The starting design is a 68-residue minibinder that lays its last two strands, and the loop between them, against the strands of a DUF6314 domain-containing protein from Paracoccaceae. All structures and binding effects here are model predictions, not experimental findings.

Target: MGLTTQARFGGVWQTRREITDYAGGPSGRFQGLARITGVGEDMRYAEQGRLTLGQASMTAARVYLWKPEGATQVAVFFEDGAPFHRFDWGRAECESEHLCGEDHYAVRYSFAAESWHAHWRVKGPKKDYAATTRYIRA

Starting design: MKKVTAIIDGVEYEALLEPAPSYGDNVFLLYFKDKNGEPRVLVVARDDDGNFYAELFEGMKAKIDIKE

Predicted structure:
Amino acid sequence: MGLTTQARFGGVWQTRREITDYAGGPSGRFQGLARITGVGEDMRYAEQGRLTLGQASMTAARVYLWKPEGATQVAVFFEDGAPFHRFDWGRAECESEHLCGEDHYAVRYSFAAESWHAHWRVKGPKKDYAATTRYIRA
Amino acid sequence: MKKVTAIIDGVEYEALLEPAPSYGDNVFLLYFKDKNGEPRVLVVARDDDGNFYAELFEGMKAKIDIKE
Repeated sequence: MGLTTQARFGGVWQTRREITDYAGGPSGRFQGLARITGVGEDMRYAEQGRLTLGQASMTAARVYLWKPEGATQVAVFFEDGAPFHRFDWGRAECESEHLCGEDHYAVRYSFAAESWHAHWRVKGPKKDYAATTRYIRA
Repeated sequence: MKKVTAIIDGVEYEALLEPAPSYGDNVFLLYFKDKNGEPRVLVVARDDDGNFYAELFEGMKAKIDIKE
């Protein structure tokens, strides 16, 4: 049995996100920290930082619940417990998707020793954007 | 549509707040001009305590202070 999910991802990650909007809205940037902590057998992902949309800046936060499943799989839920997606960090790259009403969320993860990336592509009747996030262990 | 003052990152903006029932029961559109005068819109939701939050990318939330 190799590294646990908590051992691999637990701690604090410098978090940088670039957002490209294709629906006529502003491009965005986020910079902050993501703290991933154990909660019993599960984990909590909490990010907080500063989001800039065009020339407007704001403090922003995001919380997920991570439920490890098996050796390297993780089920991800929104803070209210609604299911989001799943990923497998036992591969150098993995893809996942989520359908929320008419909105389609596709993600590609890339995992390295001290960093990881999430590349989101989101498309729906009222949304059309891409978001690339780089995590570097703080 | 209601004229409001929105406070974003400590900066006051003259803004318009419009109900957006197609997005949800407690959801609004917030129209304002950024520091360069460019028109912007945020989708905001009002919680049970009356606080407004921009609902953003993959569940990101940003609190927006709105004074009516």

The binder's Leu56, Phe57 and Met60 gather around target Leu51, with Phe57 also reaching Ile19, Leu53 and Tyr129 of the target. Binder Glu58 forms a salt bridge with target Arg62, and binder Lys61 pairs its backbone with target Ala61.

The first mutant has aspartate in place of Ser22 and valine in place of Met60. Honestly, it looks like a large step backward in predicted binding. Serine had hydrogen-bonded to target Lys126, and methionine had touched target Phe30, Leu51, Ala60 and Arg62. No reliable pose emerges, and neither mutation can be singled out.

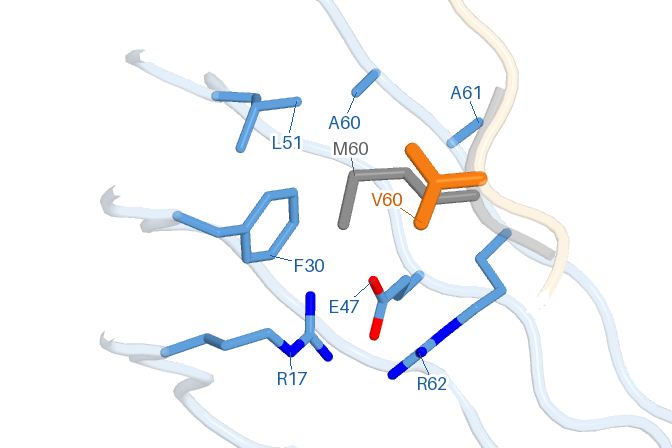
Valine (orange) in place of Met60 (gray), with target residues including Phe30, Leu51 and Arg62 in blue. Throughout, dashed lines are the polar contacts of just the one model drawn; a bond that most other predictions lack is treated as absent in the text.

With isoleucine in place of Leu56 and leucine in place of Lys61, the binder is expected to bind far more loosely. Its placement becomes uncertain. Lys61 bonded through its backbone, which leucine retains, so suspicion falls tentatively on the altered branching beside target Leu51.

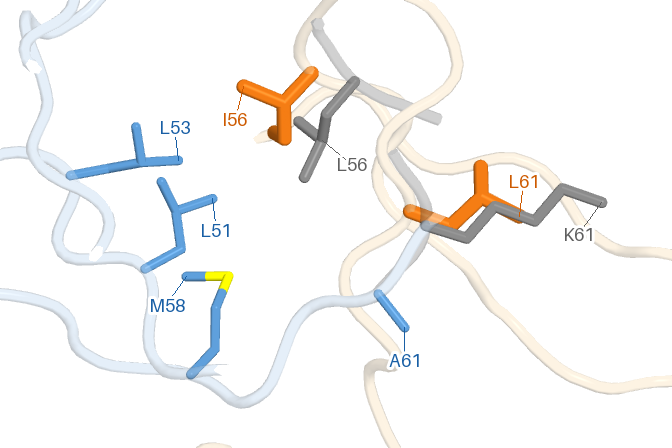
Isoleucine in place of Leu56 and leucine in place of Lys61, with target Leu51, Leu53, Met58 and Ala61.

The mutant with leucine in place of Glu58 shows far better predicted binding and becomes the running best. The salt bridge goes, but leucine nestles against target Trp120, Tyr129 and Ala131. Backbone hydrogen bonds now reach target Arg62 and Tyr129 as well as Tyr64. This largely aromatic pocket probably suits a hydrocarbon better than a carboxylate, which is costly to strip of water.

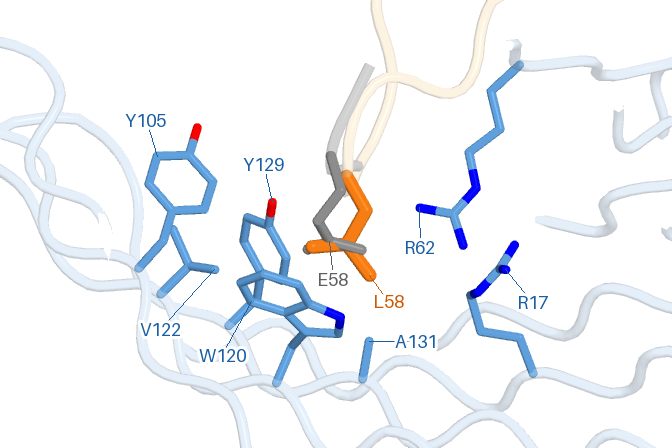
Leucine in place of Glu58, with target Arg62, Trp120, Tyr129 and Ala131.

Next come serine in place of Glu55 and histidine in place of Leu56, and computed binding is far weaker than that of the running best. Glu55 had no lasting contact, whereas Leu56 rested on target Leu51 and Met58. Histidine seems the likelier cause, though there is no dependable pose to inspect.

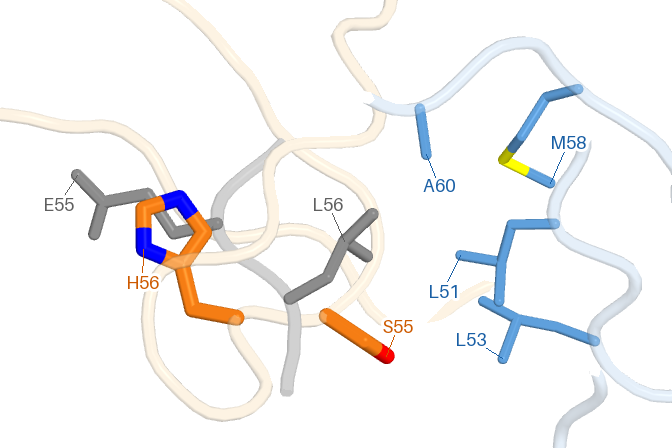
Serine in place of Glu55 and histidine in place of Leu56, with target Leu51, Leu53 and Met58.

According to the prediction, the mutant with lysine in place of Leu58 and phenylalanine in place of Met60 binds far worse than the running best. It cannot be placed with confidence. Lysine would return a charge to the pocket at target Trp120, and a rigid ring may not fit where methionine lay against target Phe30.

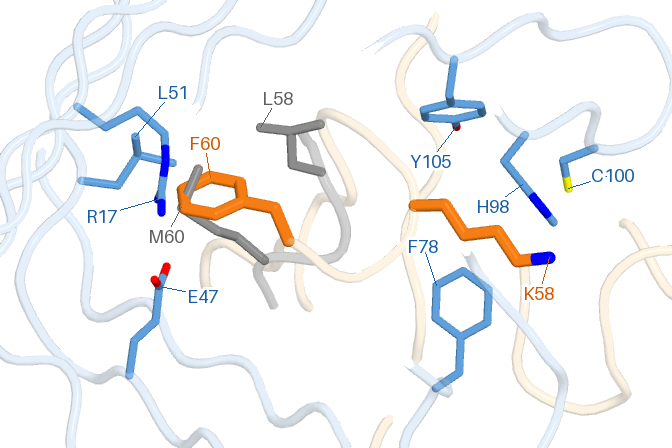
Lysine in place of Leu58 and phenylalanine in place of Met60, with target Arg17, Glu47, Leu51 and Tyr105.

The mutant with tyrosine in place of Phe57 and phenylalanine in place of Leu58 looks like a major setback in the model. Tyrosine keeps the old contacts and adds a hydrogen bond to target Asp21. Phenylalanine leans on target Arg17 and Arg62, losing leucine's packing against target Tyr129 and Ala131 and its backbone bond to Tyr64. The ring may be too bulky for the pocket, although tyrosine could share the blame.

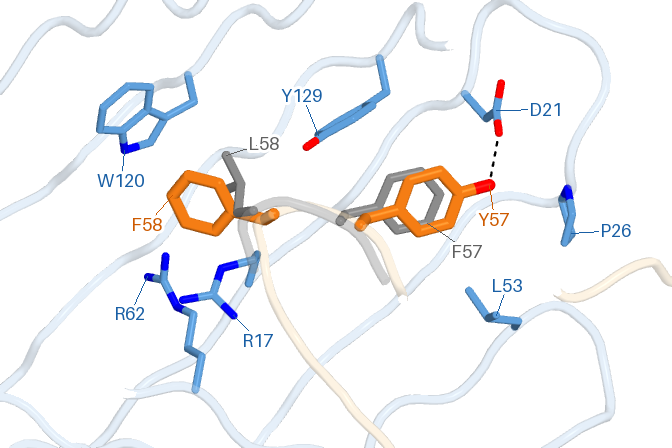
Tyrosine in place of Phe57 and phenylalanine in place of Leu58, with target Arg17, Asp21, Arg62 and Trp120.

With histidine in place of Leu56 alone, the binder is predicted to bind far more loosely. Again no trustworthy pose results, so this mutation suffices without the serine. A polar ring presumably makes a poor partner for the greasy side chains of target Leu51 and Met58.

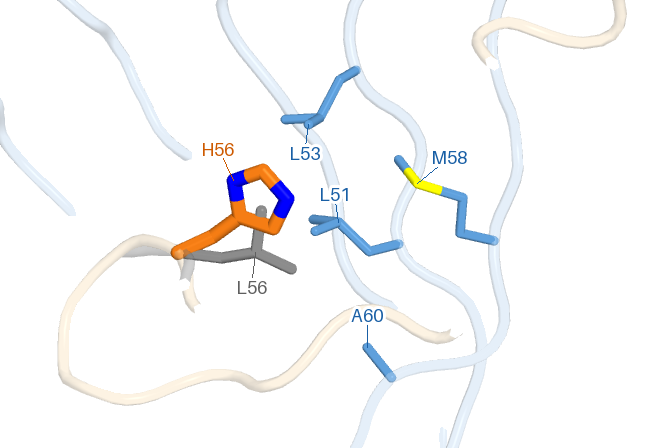
Histidine in place of Leu56, with target Leu51, Leu53, Met58 and Ala60.

The mutant with tyrosine in place of Phe32 shows poorer computed binding. The ring that sat against target Ala56 now only grazes it, and binder Asp34 stops packing against target Gln55, though binder Leu58 gains target Tyr105. The added hydroxyl may disturb the fit at this edge.

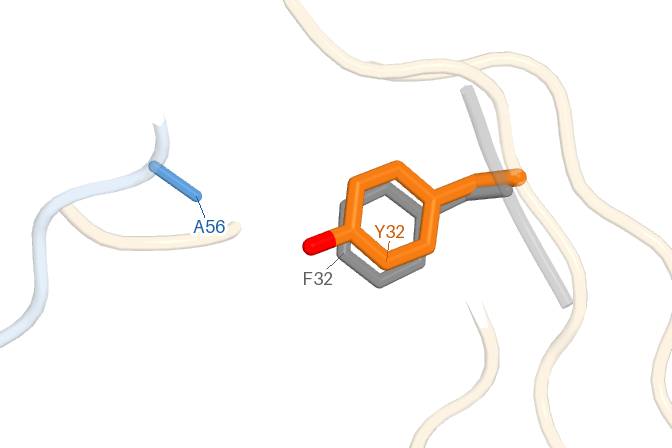
Tyrosine in place of Phe32, with target Ala56.

For asparagine in place of Phe57 and aspartate in place of Leu58, modelled binding is far weaker than that of the running best. No convincing pose is found. The old pair covered target Ile19, Leu53, Trp120 and Tyr129, a surface that small polar side chains probably cannot bury as well.

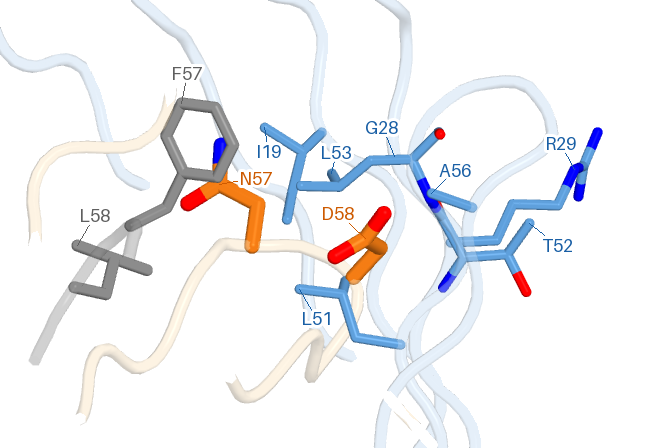
Asparagine in place of Phe57 and aspartate in place of Leu58, overlaid on the running best's pose, with target Ile19, Leu51 and Leu53.

The prediction has the mutant with aspartate in place of Ser22 and isoleucine in place of Leu56 binding far worse than the running best. Aspartate loses the hydrogen bond to target Lys126. Isoleucine keeps target Leu51 but trades Met58 for Leu53, and binder Met60 slips off target Ala60. Both mutants carrying this isoleucine fare badly, hinting that shape matters here as well as hydrophobicity.

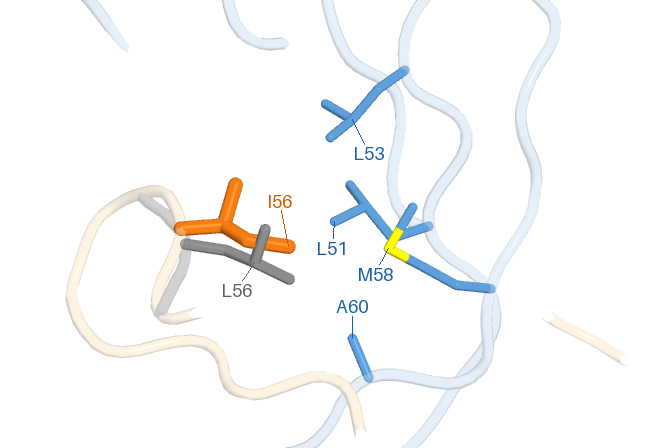
Isoleucine in place of Leu56, with target Leu51, Leu53, Met58 and Ala60.

The mutant with leucine in place of Tyr23 and alanine in place of Met60 honestly looks like a wash in the model, and is not kept. Leucine preserves the contact with target Lys126. Alanine retains only target Arg62, giving up Arg17, Phe30, Leu51 and Ala60. Methionine's broad packing may therefore be worth less than it appears, unless the other mutation compensates.

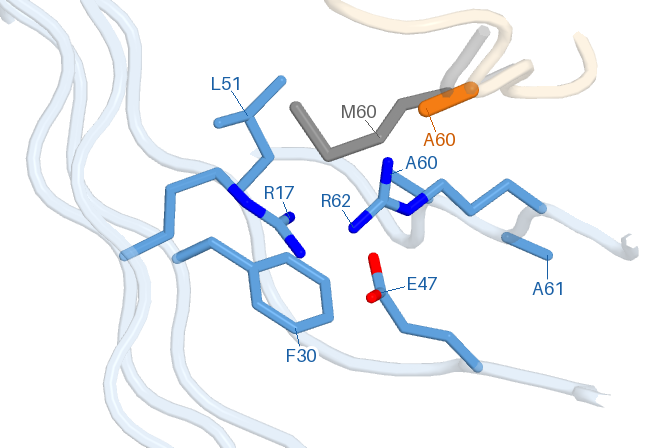
Alanine in place of Met60, with target Arg17, Phe30, Leu51 and Arg62.

With proline in place of Asp25, the binder is expected to bind about as before, and the running best stands. Neither residue makes sustained contact with the target, and this binder loop apparently tolerates proline's restricted backbone.

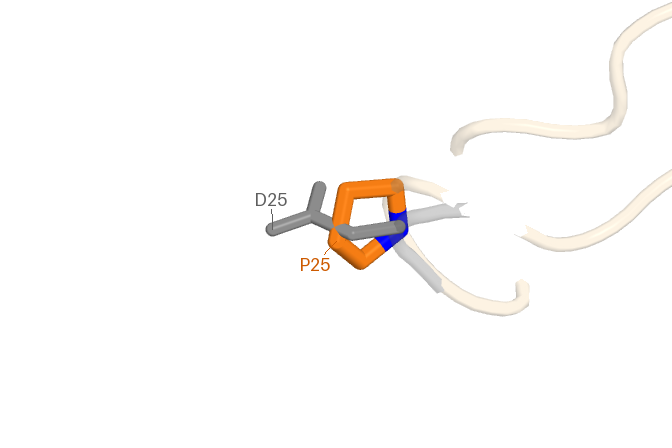
Proline in place of Asp25, with no target residue near enough to draw.

The mutant with leucine in place of both Ile8 and Phe57 shows essentially unchanged predicted binding and is set aside. Binder position 8 now merely brushes target Met58. At position 57, leucine holds target Ile19 and Tyr129 but lets go of Asp21 and Leu53, suggesting that a smaller hydrophobic residue can do the essential work.

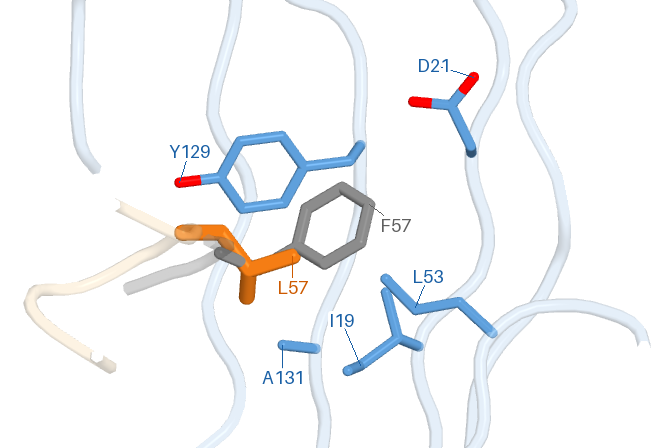
Leucine in place of Phe57, with target Ile19, Asp21, Leu53 and Tyr129.

Next come aspartate in place of Ser22 and leucine in place of Arg40, and computed binding is far stronger than that of the running best. Both are carried forward. Aspartate again gives up the hydrogen bond to target Lys126, while leucine rests on target Pro26 as arginine did. Elsewhere, binder Asp9 gains packing and a backbone hydrogen bond with target Thr59, and binder Phe32 leaves target Ala56. An uncharged side chain may suit the proline ring better, but neither mutation is tested alone.

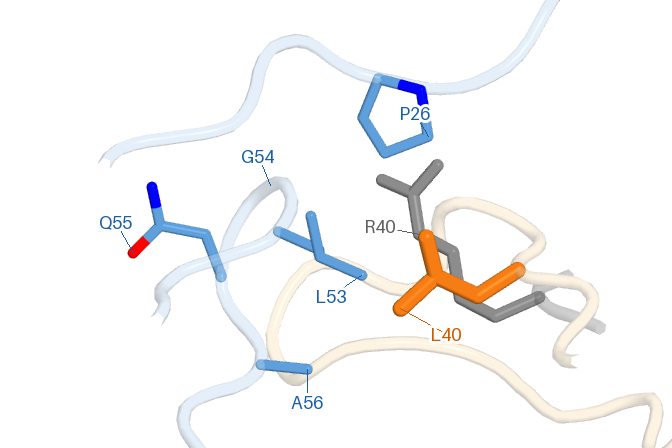
Leucine in place of Arg40, with target Pro26, Leu53 and Gln55.

According to the prediction, the mutant with methionine in place of Asp9 and phenylalanine in place of Leu58 binds far worse than the new running best. Methionine lies along target Arg50, Ser57 and Met58, forfeiting the hydrogen bonds to Thr59. Phenylalanine keeps leucine's contacts and adds target Val122, but binder Phe57 and Met60 lose target Asp21 and Arg17, respectively. Lost hydrogen bonds, crowding by the ring, or both could be responsible.

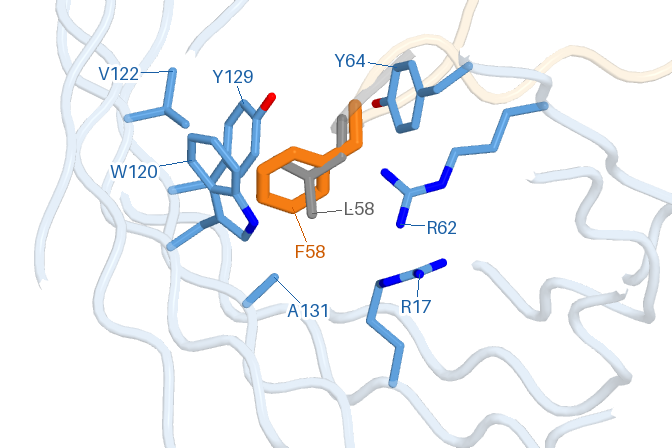
Phenylalanine in place of Leu58, with target Trp120, Val122, Tyr129 and Ala131.

The mutant with threonine in place of Asp34 and histidine in place of Leu42 looks like a step backward in predicted binding. Threonine touches target Gln55 and Ala56, while aspartate's role of bonding to the Gln55 backbone passes to binder Glu38. Histidine, like leucine, scarcely reaches target Leu53 and Met58, but binder Leu56 loses its hold on Met58. These contacts offer no clear single cause.

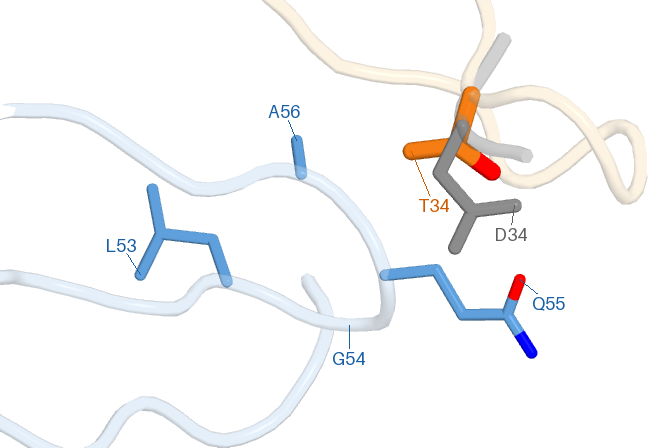
Threonine in place of Asp34, with target Leu53, Gly54, Gln55 and Ala56.

The best design overall has aspartate in place of Ser22, leucine in place of Arg40 and leucine in place of Glu58. It is predicted to bind far better than the start, through a confidently modelled interface.

Final design: MKKVTAIIDGVEYEALLEPAPDYGDNVFLLYFKDKNGEPLVLVVARDDDGNFYAELFLGMKAKIDIKE

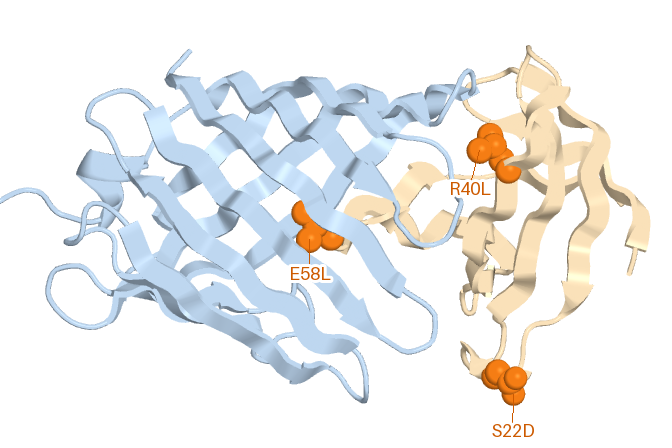
The final complex, with the target pale blue, the binder pale orange and the mutated side chains as orange spheres.

The predictions favor a hydrophobic stretch at binder positions 56 to 58, secured by backbone hydrogen bonds at 58 and 61. The clearest preference is for leucine at 58, against target Trp120, Tyr129 and Ala131; every design with a charge or phenylalanine there fares much worse. Binder position 56 is best left as leucine against target Leu51 and Met58, avoiding histidine and probably isoleucine. Position 57 appears to accept phenylalanine or leucine over target Ile19 and Tyr129.

Around that core, the predictions favor binder Leu40 beside target Pro26, at least when paired with binder Asp22. They also support keeping phenylalanine over tyrosine at 32 and, more tentatively, the aspartates at 9 and 34 that hydrogen-bond to target Thr59 and Gln55. Binder position 60 seems to tolerate methionine or alanine, while valine and phenylalanine appear only in double mutants with much poorer predicted binding.